# Reshaping a minibinder against an HD-GYP protein

The target, an HD-GYP domain-containing protein from Paenibacillus: MRVIALSEKGHGGGYPLYDAMEALRRKHPDTYYHCIRTSLLAEKFAAGLELDKRESRELVQSCLMHDIGKLLIDNSILDHERKYFGSRPGALERHPAIGVRLLEPVMNSRILAAVRHQNERWDGGGTPDGLTGEHIPQYARICAILDIFDGWVMPGGHYSHRTIAGGVKELRRLAGNRLDPGLVELFIKMVRKPGALYMYGWPNAMAPNDS

The starting 64-residue minibinder: MTEEEEKLVELARRYLKEDDEELREAIKRMAKQNGIDDVVDDFPPDYIIGKLLRILQKMKKKRK

Predicted starting complex, target first:
Amino acid sequence: MRVIALSEKGHGGGYPLYDAMEALRRKHPDTYYHCIRTSLLAEKFAAGLELDKRESRELVQSCLMHDIGKLLIDNSILDHERKYFGSRPGALERHPAIGVRLLEPVMNSRILAAVRHQNERWDGGGTPDGLTGEHIPQYARICAILDIFDGWVMPGGHYSHRTIAGGVKELRRLAGNRLDPGLVELFIKMVRKPGALYMYGWPNAMAPNDS
Amino acid sequence: MTEEEEKLVELARRYLKEDDEELREAIKRMAKQNGIDDVVDDFPPDYIIGKLLRILQKMKKKRK
């Protein structure tokens, strides 16, 4: 697969994140819109965490780009990702590393670390390095929470109040083993506020009716 | 719904149906008009639209 011609930071095409995300949108829209929703959750959570402007932007970019490595994974594998319960094809396991390689020319080390370590587990049972606890980059710890929450809340692309409660229960179940327990509790506090999830799923809410 | 919010909803629907450069530039102009110029060059239009919808909704609640 041809590497998308990402320009040097602040140079050339002027839209390195846009070019990469546009390619993903054309290739596998479900993955693309998951990334968009996750980035909009990240924007909201960054405000709730009182991150400064640089940190907020870096977190949003980390979440937006976390699945970009799936550009190089066959859609037949991506379409059946849930079927690989407990065991995953090697290509799917490698997508974080692929993402780092695609982003390395244009992203800083904090964003690259978030993408690389997105599948680390709080208990140290994850990949690639088996990092434990706070040794996992903060943006990766946050992104993991948002990724799992989106998967529960937006099954089939439709926001539902009942699936929010299910997502909260799942995050609590994973706190302390897969997920950072302190960040989980902060996220749950945020999503329980009225209006917290306004338009995080906007593309699915406005999509043409093809049901 | 305010006139600006209606314009954004229409732009969003058109963008979802057919993404073209003229629509992308209109979205960027609206982002600049609403104080989020910092995202126009590095983020896809779908993110910009989502952020704008949140901004316009907050403005509507404040005007109450």
């Amino acid at each position: 697969m041809r590497v998308i011609a990402l320009s040097e930071k602040g140079h050339g095409g002027g839209y390195p994140l846009y070019d990469a995300m546009e390619a993903l949108r054309r290739k596998h829209p479900d993955t693309y819109y998951h990334c968009i929703r996750t980035s909009l959750l990240a924007e909201k959570f960054a405000a709730g965490l009182e991150l400064d402007k640089r940190e907020s932007r870096e977190l949003v970019q980390s979440c937006l780009m976390h699945d970009i490595g799936k550009l190089l994974i066959d859609n037949s594998i991506l379409d059946h990702e849930r079927k690989y319960f407990g065991s995953r094809p090697g290509a799917l396991e490698r997508h974080p590393a692929i993402g780092v390689r695609l982003l390395e020319p244009v992203m800083n080390s904090r964003i690259l670390a978030a993408v690389r370590h997105q599948n680390e587990r709080w208990d140290g049972g994850g990949t690639p390095d088996g990092l434990t606890g706070e040794h996992i980059p903060q943006y990766a710890r946050i992104c993991a929470i948002l990724d799992i929450f989106d998967g529960w809340v937006m099954p089939g692309g439709h926001y539902s109040h009942r699936t929010i409660a299910g997502g909260v229960k799942e995050l609590r179940r994973l706190a302390g083993n897969r997920l950072d327990p302190g960040l989980v509790e902060l996220f749950i506090k945020m999503v329980r506020k009225p209006g917290a999830l306004y338009m995080y799923g906007w593309p699915n809410a406005m999509a043409p009716n093809d049901s | 719904m305010t006139e600006e919010e209606e314009k954004l909803v229409e732009l969003a629907r058109r963008y979802l149906k057919e993404d073209d450069e003229e629509l992308r530039e209109a979205i960027k102009r609206m982002a600049k008009q609403n104080g989020i110029d910092d995202v126009v060059d590095d983020f896809p239009p779908d993110y910009i639209i989502g952020k704008l919808l949140r901004i316009l909704q907050k403005m509507k609640k404040k005007r109450k």

The site is largely helical. The binder's first helix meets target W202 and M206, a loop lies against target R57, V60 and L64, and the third helix crosses target I36, L40 and E43 toward Y198.

All structures here are computed, and each verdict reflects a predicted interface score, not a measured affinity. Each step makes substitutions in the best design so far and is compared with it; only improvements carry forward.

## 1. What do L16M and Q57Y do together?

Binder L16, in the first helix, touches target W202 and M206, while Q57, in the third, meets target Y198. The pair is predicted to boost binding and is kept. Methionine additionally reaches target Y33 and P203, and tyrosine lies against Y198. Either a flexible chain or a broad ring could improve packing.

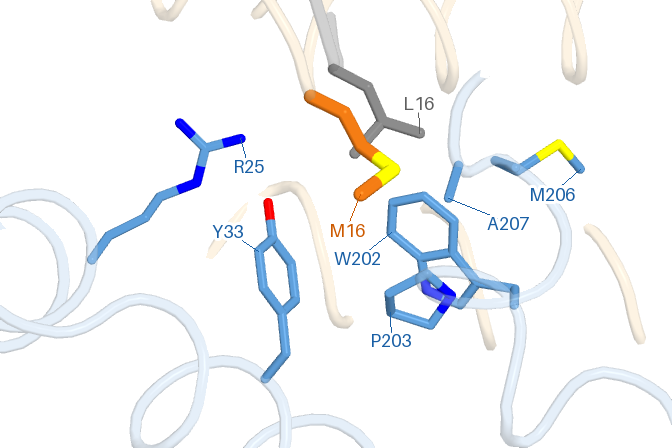
L16M, with the old side chain gray, the new one orange, and target residues including Y33, W202, P203 and M206 blue. In every panel, a dashed line is a polar contact in that particular model; the text counts only contacts that most of the models share.

## 2. How does F43I fare in the loop?

Binder F43 rests against target R57, V60, Q61 and L64, and its backbone hydrogen-bonds to target Y18. The variant scores far below the best design so far and cannot be placed reliably. Smaller, branched isoleucine probably cannot cover the same surface.

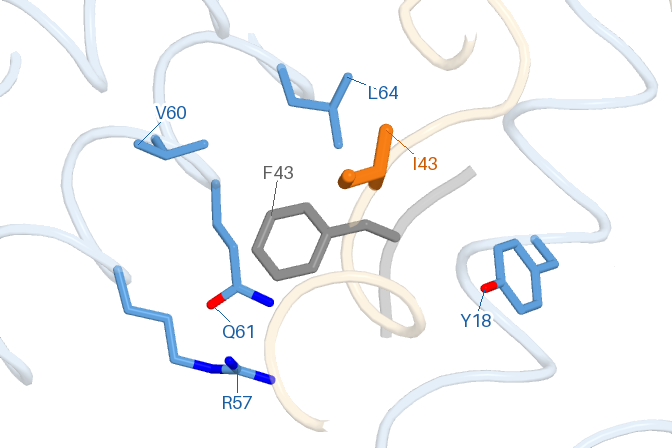
F43I, overlaid on the earlier pose, near target R57, V60, Q61 and L64.

## 3. What about A12I, D42N and F43W?

Binder A12 touches target W202 and M206, D42 forms a salt bridge with target R57, and F43 covers the neighboring patch. This trio comes out far behind in the prediction. Isoleucine only grazes target M206, neutral asparagine trades the bridge for contact with target Y15, and tryptophan loses R57. Any of these could contribute.

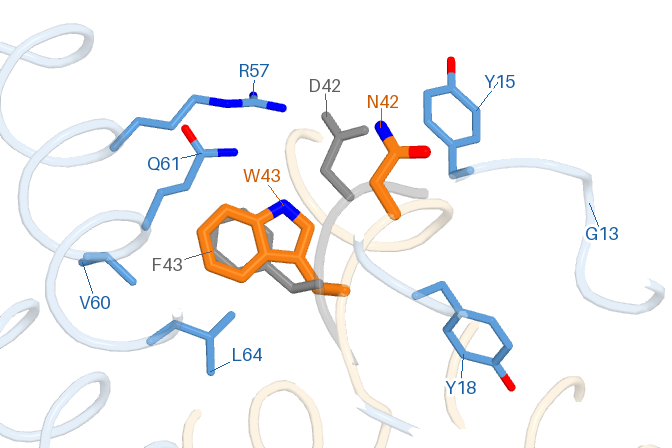
F43W and D42N near target Y15, R57, V60 and L64.

## 4. What follows from P44L, P45I and D46P?

Where the binder's third helix begins, P44 touches target Y18, I36 and L64, and P45 brushes target Y18 and E22. Binder D46 pairs with target R25 and hydrogen-bonds to target Y32 and W202. The result is expected to be a much weaker binder, and its placement is uncertain. Proline lacks aspartate's charge and backbone NH, a plausible cost, though the other substitutions may matter too.

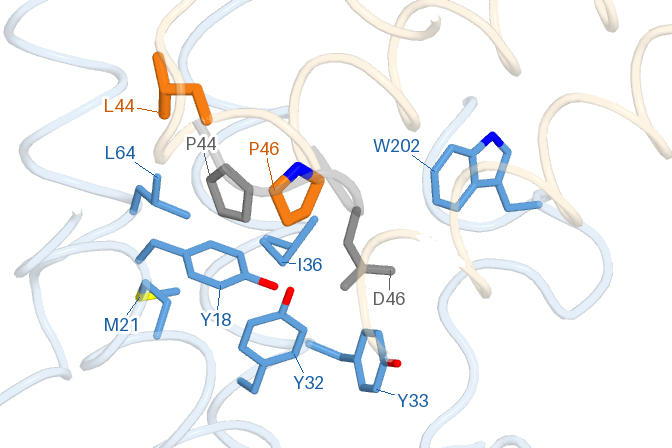
D46P and P44L near target Y32, I36, L64 and W202.

## 5. How does R54Y play out?

In the binder's third helix, R54 forms a salt bridge with target E43 and hydrogen-bonds to the target backbone at L40 and Y198. Tyrosine is superior by the score and stays. Its ring lies against target K44 and Y198, while binder Y47 gains a hydrogen bond to E43. These gains apparently outweigh arginine's polar contacts.

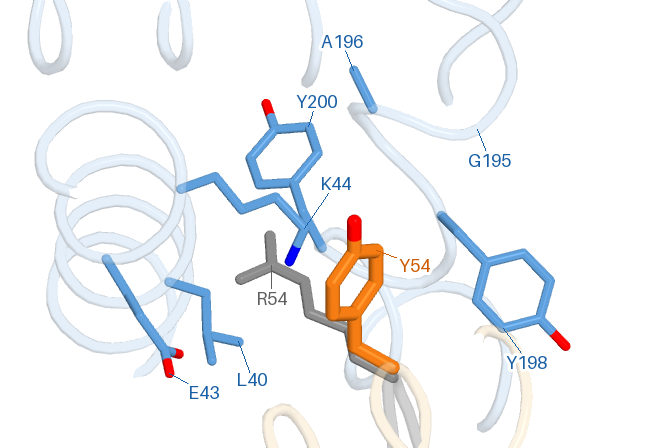
R54Y near target L40, E43, K44 and Y198.

## 6. What happens with M16R and Y47F?

Binder M16 contacts target Y33, W202, P203 and M206. Binder Y47 touches target S39, L40 and V60 besides bonding to E43. The pair is predicted to diminish binding sharply. The binder shifts, arginine finds no lasting contact, and phenylalanine lacks the hydroxyl for that bond, so both sites may suffer.

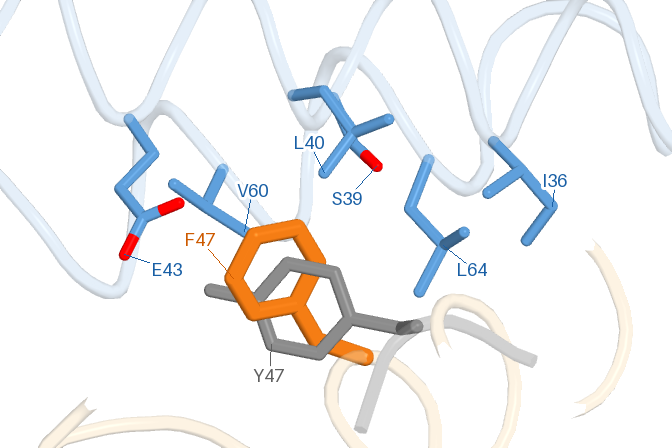
Y47F near target S39, L40, E43 and V60.

## 7. What does M16V do alone?

Binder M16 spans the gap from target Y33 to M206. With valine, the design is far inferior by the score. Of this position's target partners, only W202 and P203 remain, suggesting that valine is too short.

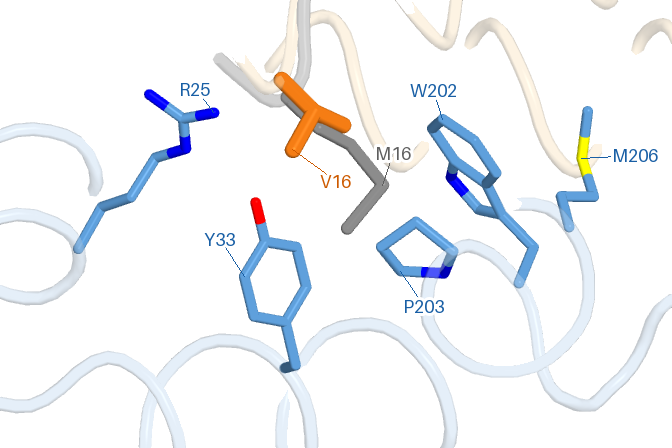
M16V near target Y33, W202, P203 and M206.

## 8. Where do K28E, P44S and G50D lead?

K28, in the binder's second helix, has no regular target partner. Binder P44 meets target I36 and L64, and G50 skims target L40 and W202. The combination falls far behind in the prediction, with no dependable placement. Losing proline's rigid ring or pushing a charge against nonpolar groups might be responsible.

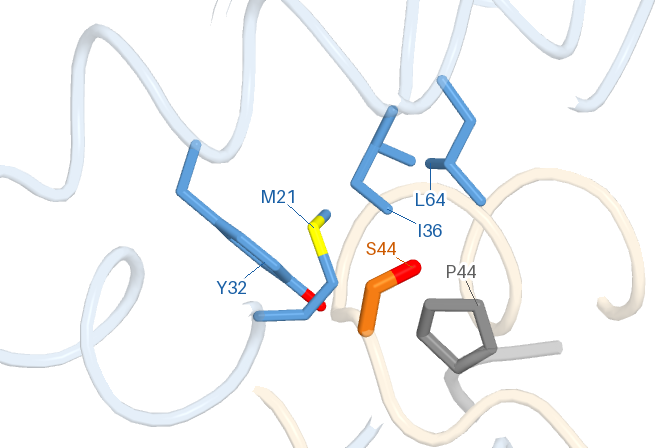
P44S, overlaid on the earlier pose, near target M21, I36 and L64.

## 9. How do M16L, Q33F and Y57Q compare?

These restore two starting residues and alter binder Q33, which lies off the interface. Binder M16 reaches target Y33, and Y57 covers target G195 and Y198. The variant scores far below the best design so far. Leucine misses Y33, glutamine misses G195, and phenylalanine adds no stable contact. Reduced packing would fit step 1, although no substitution is isolated.

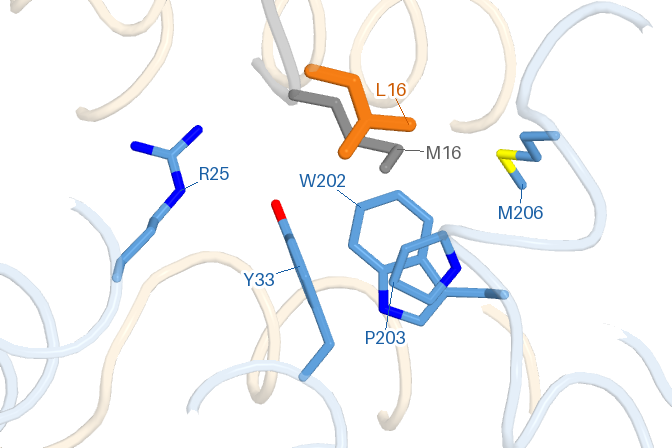
M16L near target Y33, W202, P203 and M206.

## 10. What does M16R do by itself?

Binder M16 sits among target Y33, W202, P203 and M206. Arginine is predicted to diminish binding. It hydrogen-bonds to target Y33 and the N204 backbone, but it and binder A12 and R13 all lose M206. Binder D46 also loses its bridge to target R25. Those losses may outweigh the new bonds.

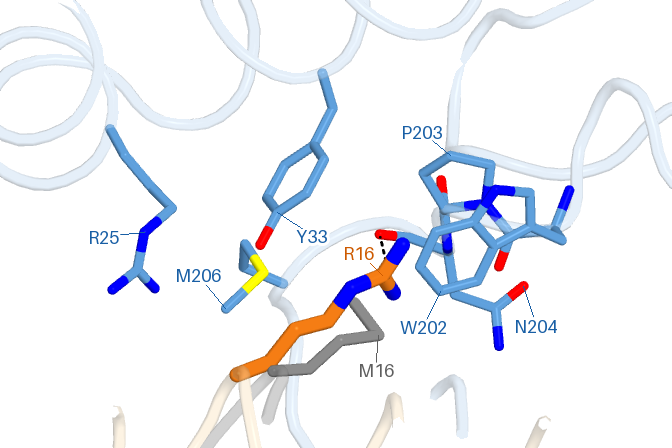
M16R near target Y33, W202, N204 and M206.

## 11. What comes of Y15R, M16N and Y47E?

Binder Y15 touches target R25, M16 lies beside target W202, and Y47 contacts target L40, V60 and E43. A much weaker binder is expected, and no convincing arrangement emerges. Glutamate beside negatively charged E43 is one suspect; the loss of nonpolar surface at all three positions is another.

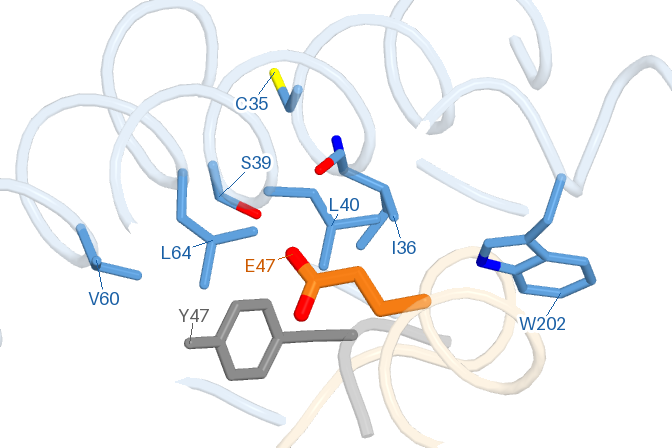
Y47E, overlaid on the earlier pose, near target S39, L40 and V60.

## 12. What is the effect of Y57V?

Binder Y57 lies against target G195 and Y198. Valine comes out far behind in the prediction. Like glutamine, it touches Y198 but not G195, which suggests that the ring's reach matters.

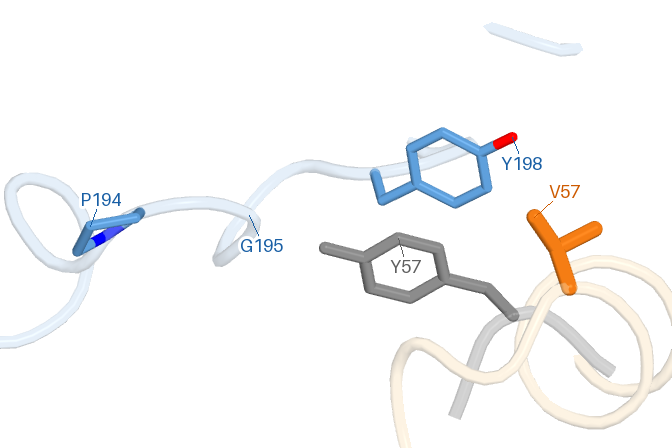
Y57V near target P194, G195 and Y198.

## 13. How do M16R, D41E and P45L combine?

Binder M16 occupies the patch around target W202, loop residue D41 grazes target G13 and Y15, and P45 now has no consistent partner. The trio scores above the best design so far and replaces it.

Arginine hydrogen-bonds to target Y33 and the P203 backbone, retains M206, and extends to A207 and P208. The glutamate and leucine make only glancing contacts. Since M16R alone scores below methionine, its companions may help seat it differently, but the contacts do not show how.

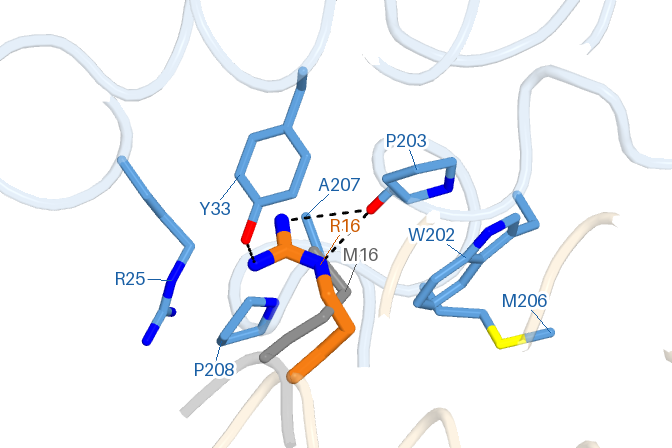
M16R near target Y33, P203, M206, A207 and P208.

## 14. What does L53W change?

In the binder's third helix, L53 nestles against target M199 and W202. Tryptophan is far inferior by the score. It exchanges M199 for target Y198, and binder Y54 loses its packing against target K44, hinting that the bulk disturbs its neighbor.

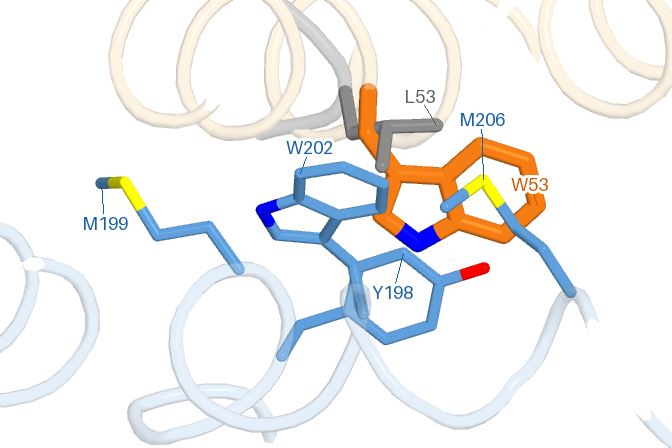
L53W near target Y198, M199 and W202.

## 15. How do V39L and D42E fare?

In the binder's loop, V39 makes no sustained target contact and D42 pairs with target R57. Predicted binding is about the same, so neither substitution is kept. Leucine just brushes R57, and glutamate preserves the salt bridge, probably explaining the tie.

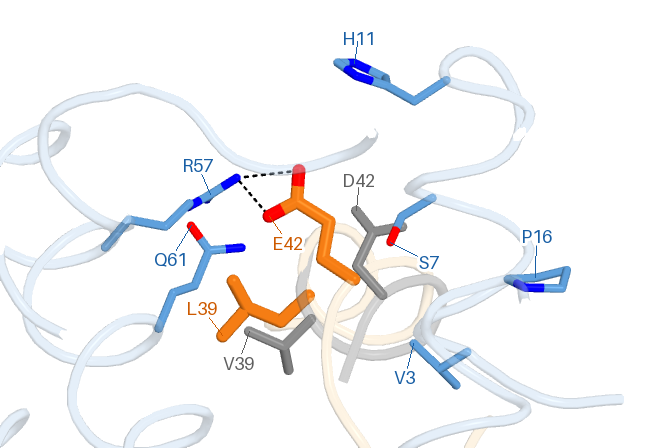
D42E and V39L near target H11, R57 and Q61.

## 16. What happens with V9F?

V9, in the binder's first helix, touches target M206. The variant scores roughly level, and valine stays. Phenylalanine meets the same partner, so its extra surface seems to go unused.

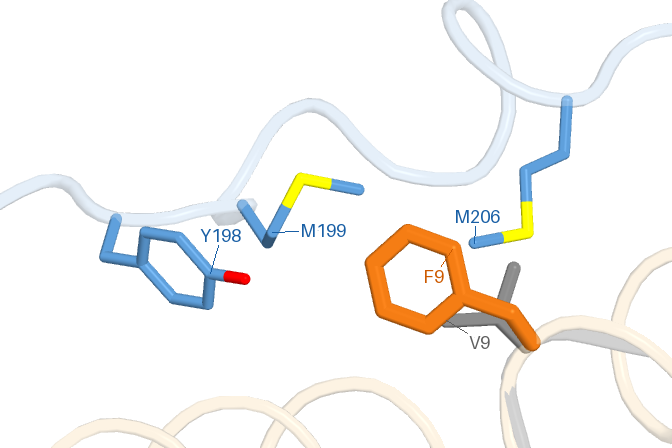
V9F near target Y198, M199 and M206.

## 17. What does E41S do?

Binder E41 lightly contacts target G14 and Y15. The prediction is essentially unchanged, and glutamate remains. Serine merely grazes target Y18, suggesting that this side chain contributes little directly.

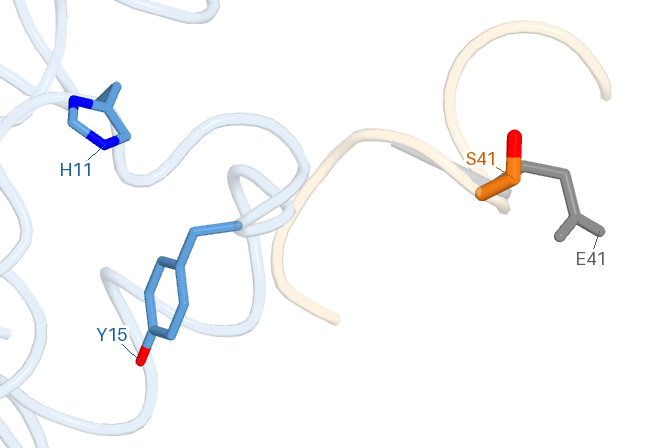
E41S near target H11 and Y15.

## 18. What about D42E, Y47F and L53A?

Binder D42 pairs with target R57, Y47 hydrogen-bonds to target E43, and L53 touches target M199 and W202. Together the substitutions are predicted to diminish binding greatly. The binder moves, both polar links disappear, and alanine misses M199. Because D42E is tolerated in step 15, the other two are likelier causes.

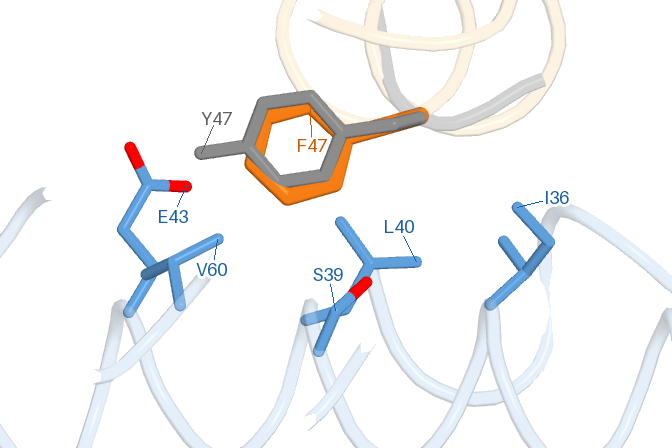
Y47F near target S39, L40, E43 and V60.

## What does this target want from a binder?

The overall best design comes from step 13 and scores far above the start. Relative to the starting sequence, it carries L16R, D41E, P45L, R54Y and Q57Y.

Its sequence: MTEEEEKLVELARRYRKEDDEELREAIKRMAKQNGIDDVVEDFPLDYIIGKLLYILYKMKKKRK

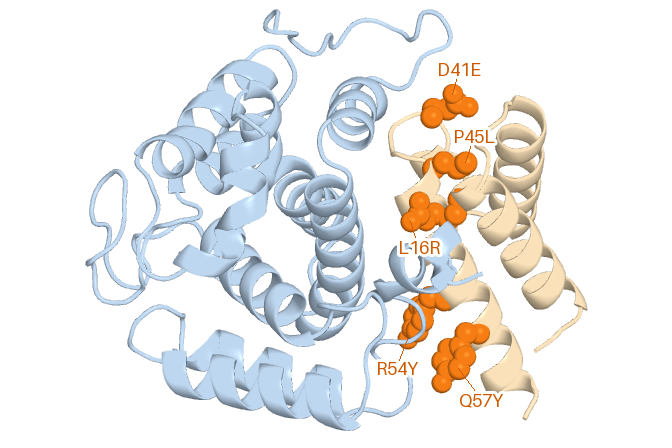
The final complex, with the target pale blue, the binder pale orange, and side chains that differ from the start as orange spheres.

The predictions favor tyrosines at binder positions 54 and 57, both against target Y198, a moderately sized leucine at 53, and phenylalanine at 43. Position 16 appears to need a long side chain reaching both target Y33 and M206: methionine, or arginine when accompanied by D41E and P45L. Binder positions 9 and 41 look more permissive.

They also favor keeping an acid at binder position 42, along with P44, D46 and Y47, though that evidence comes only from combined substitutions. The clearest things to avoid, by the score, are valine at 16 or 57, isoleucine at 43 and bulky tryptophan at 53.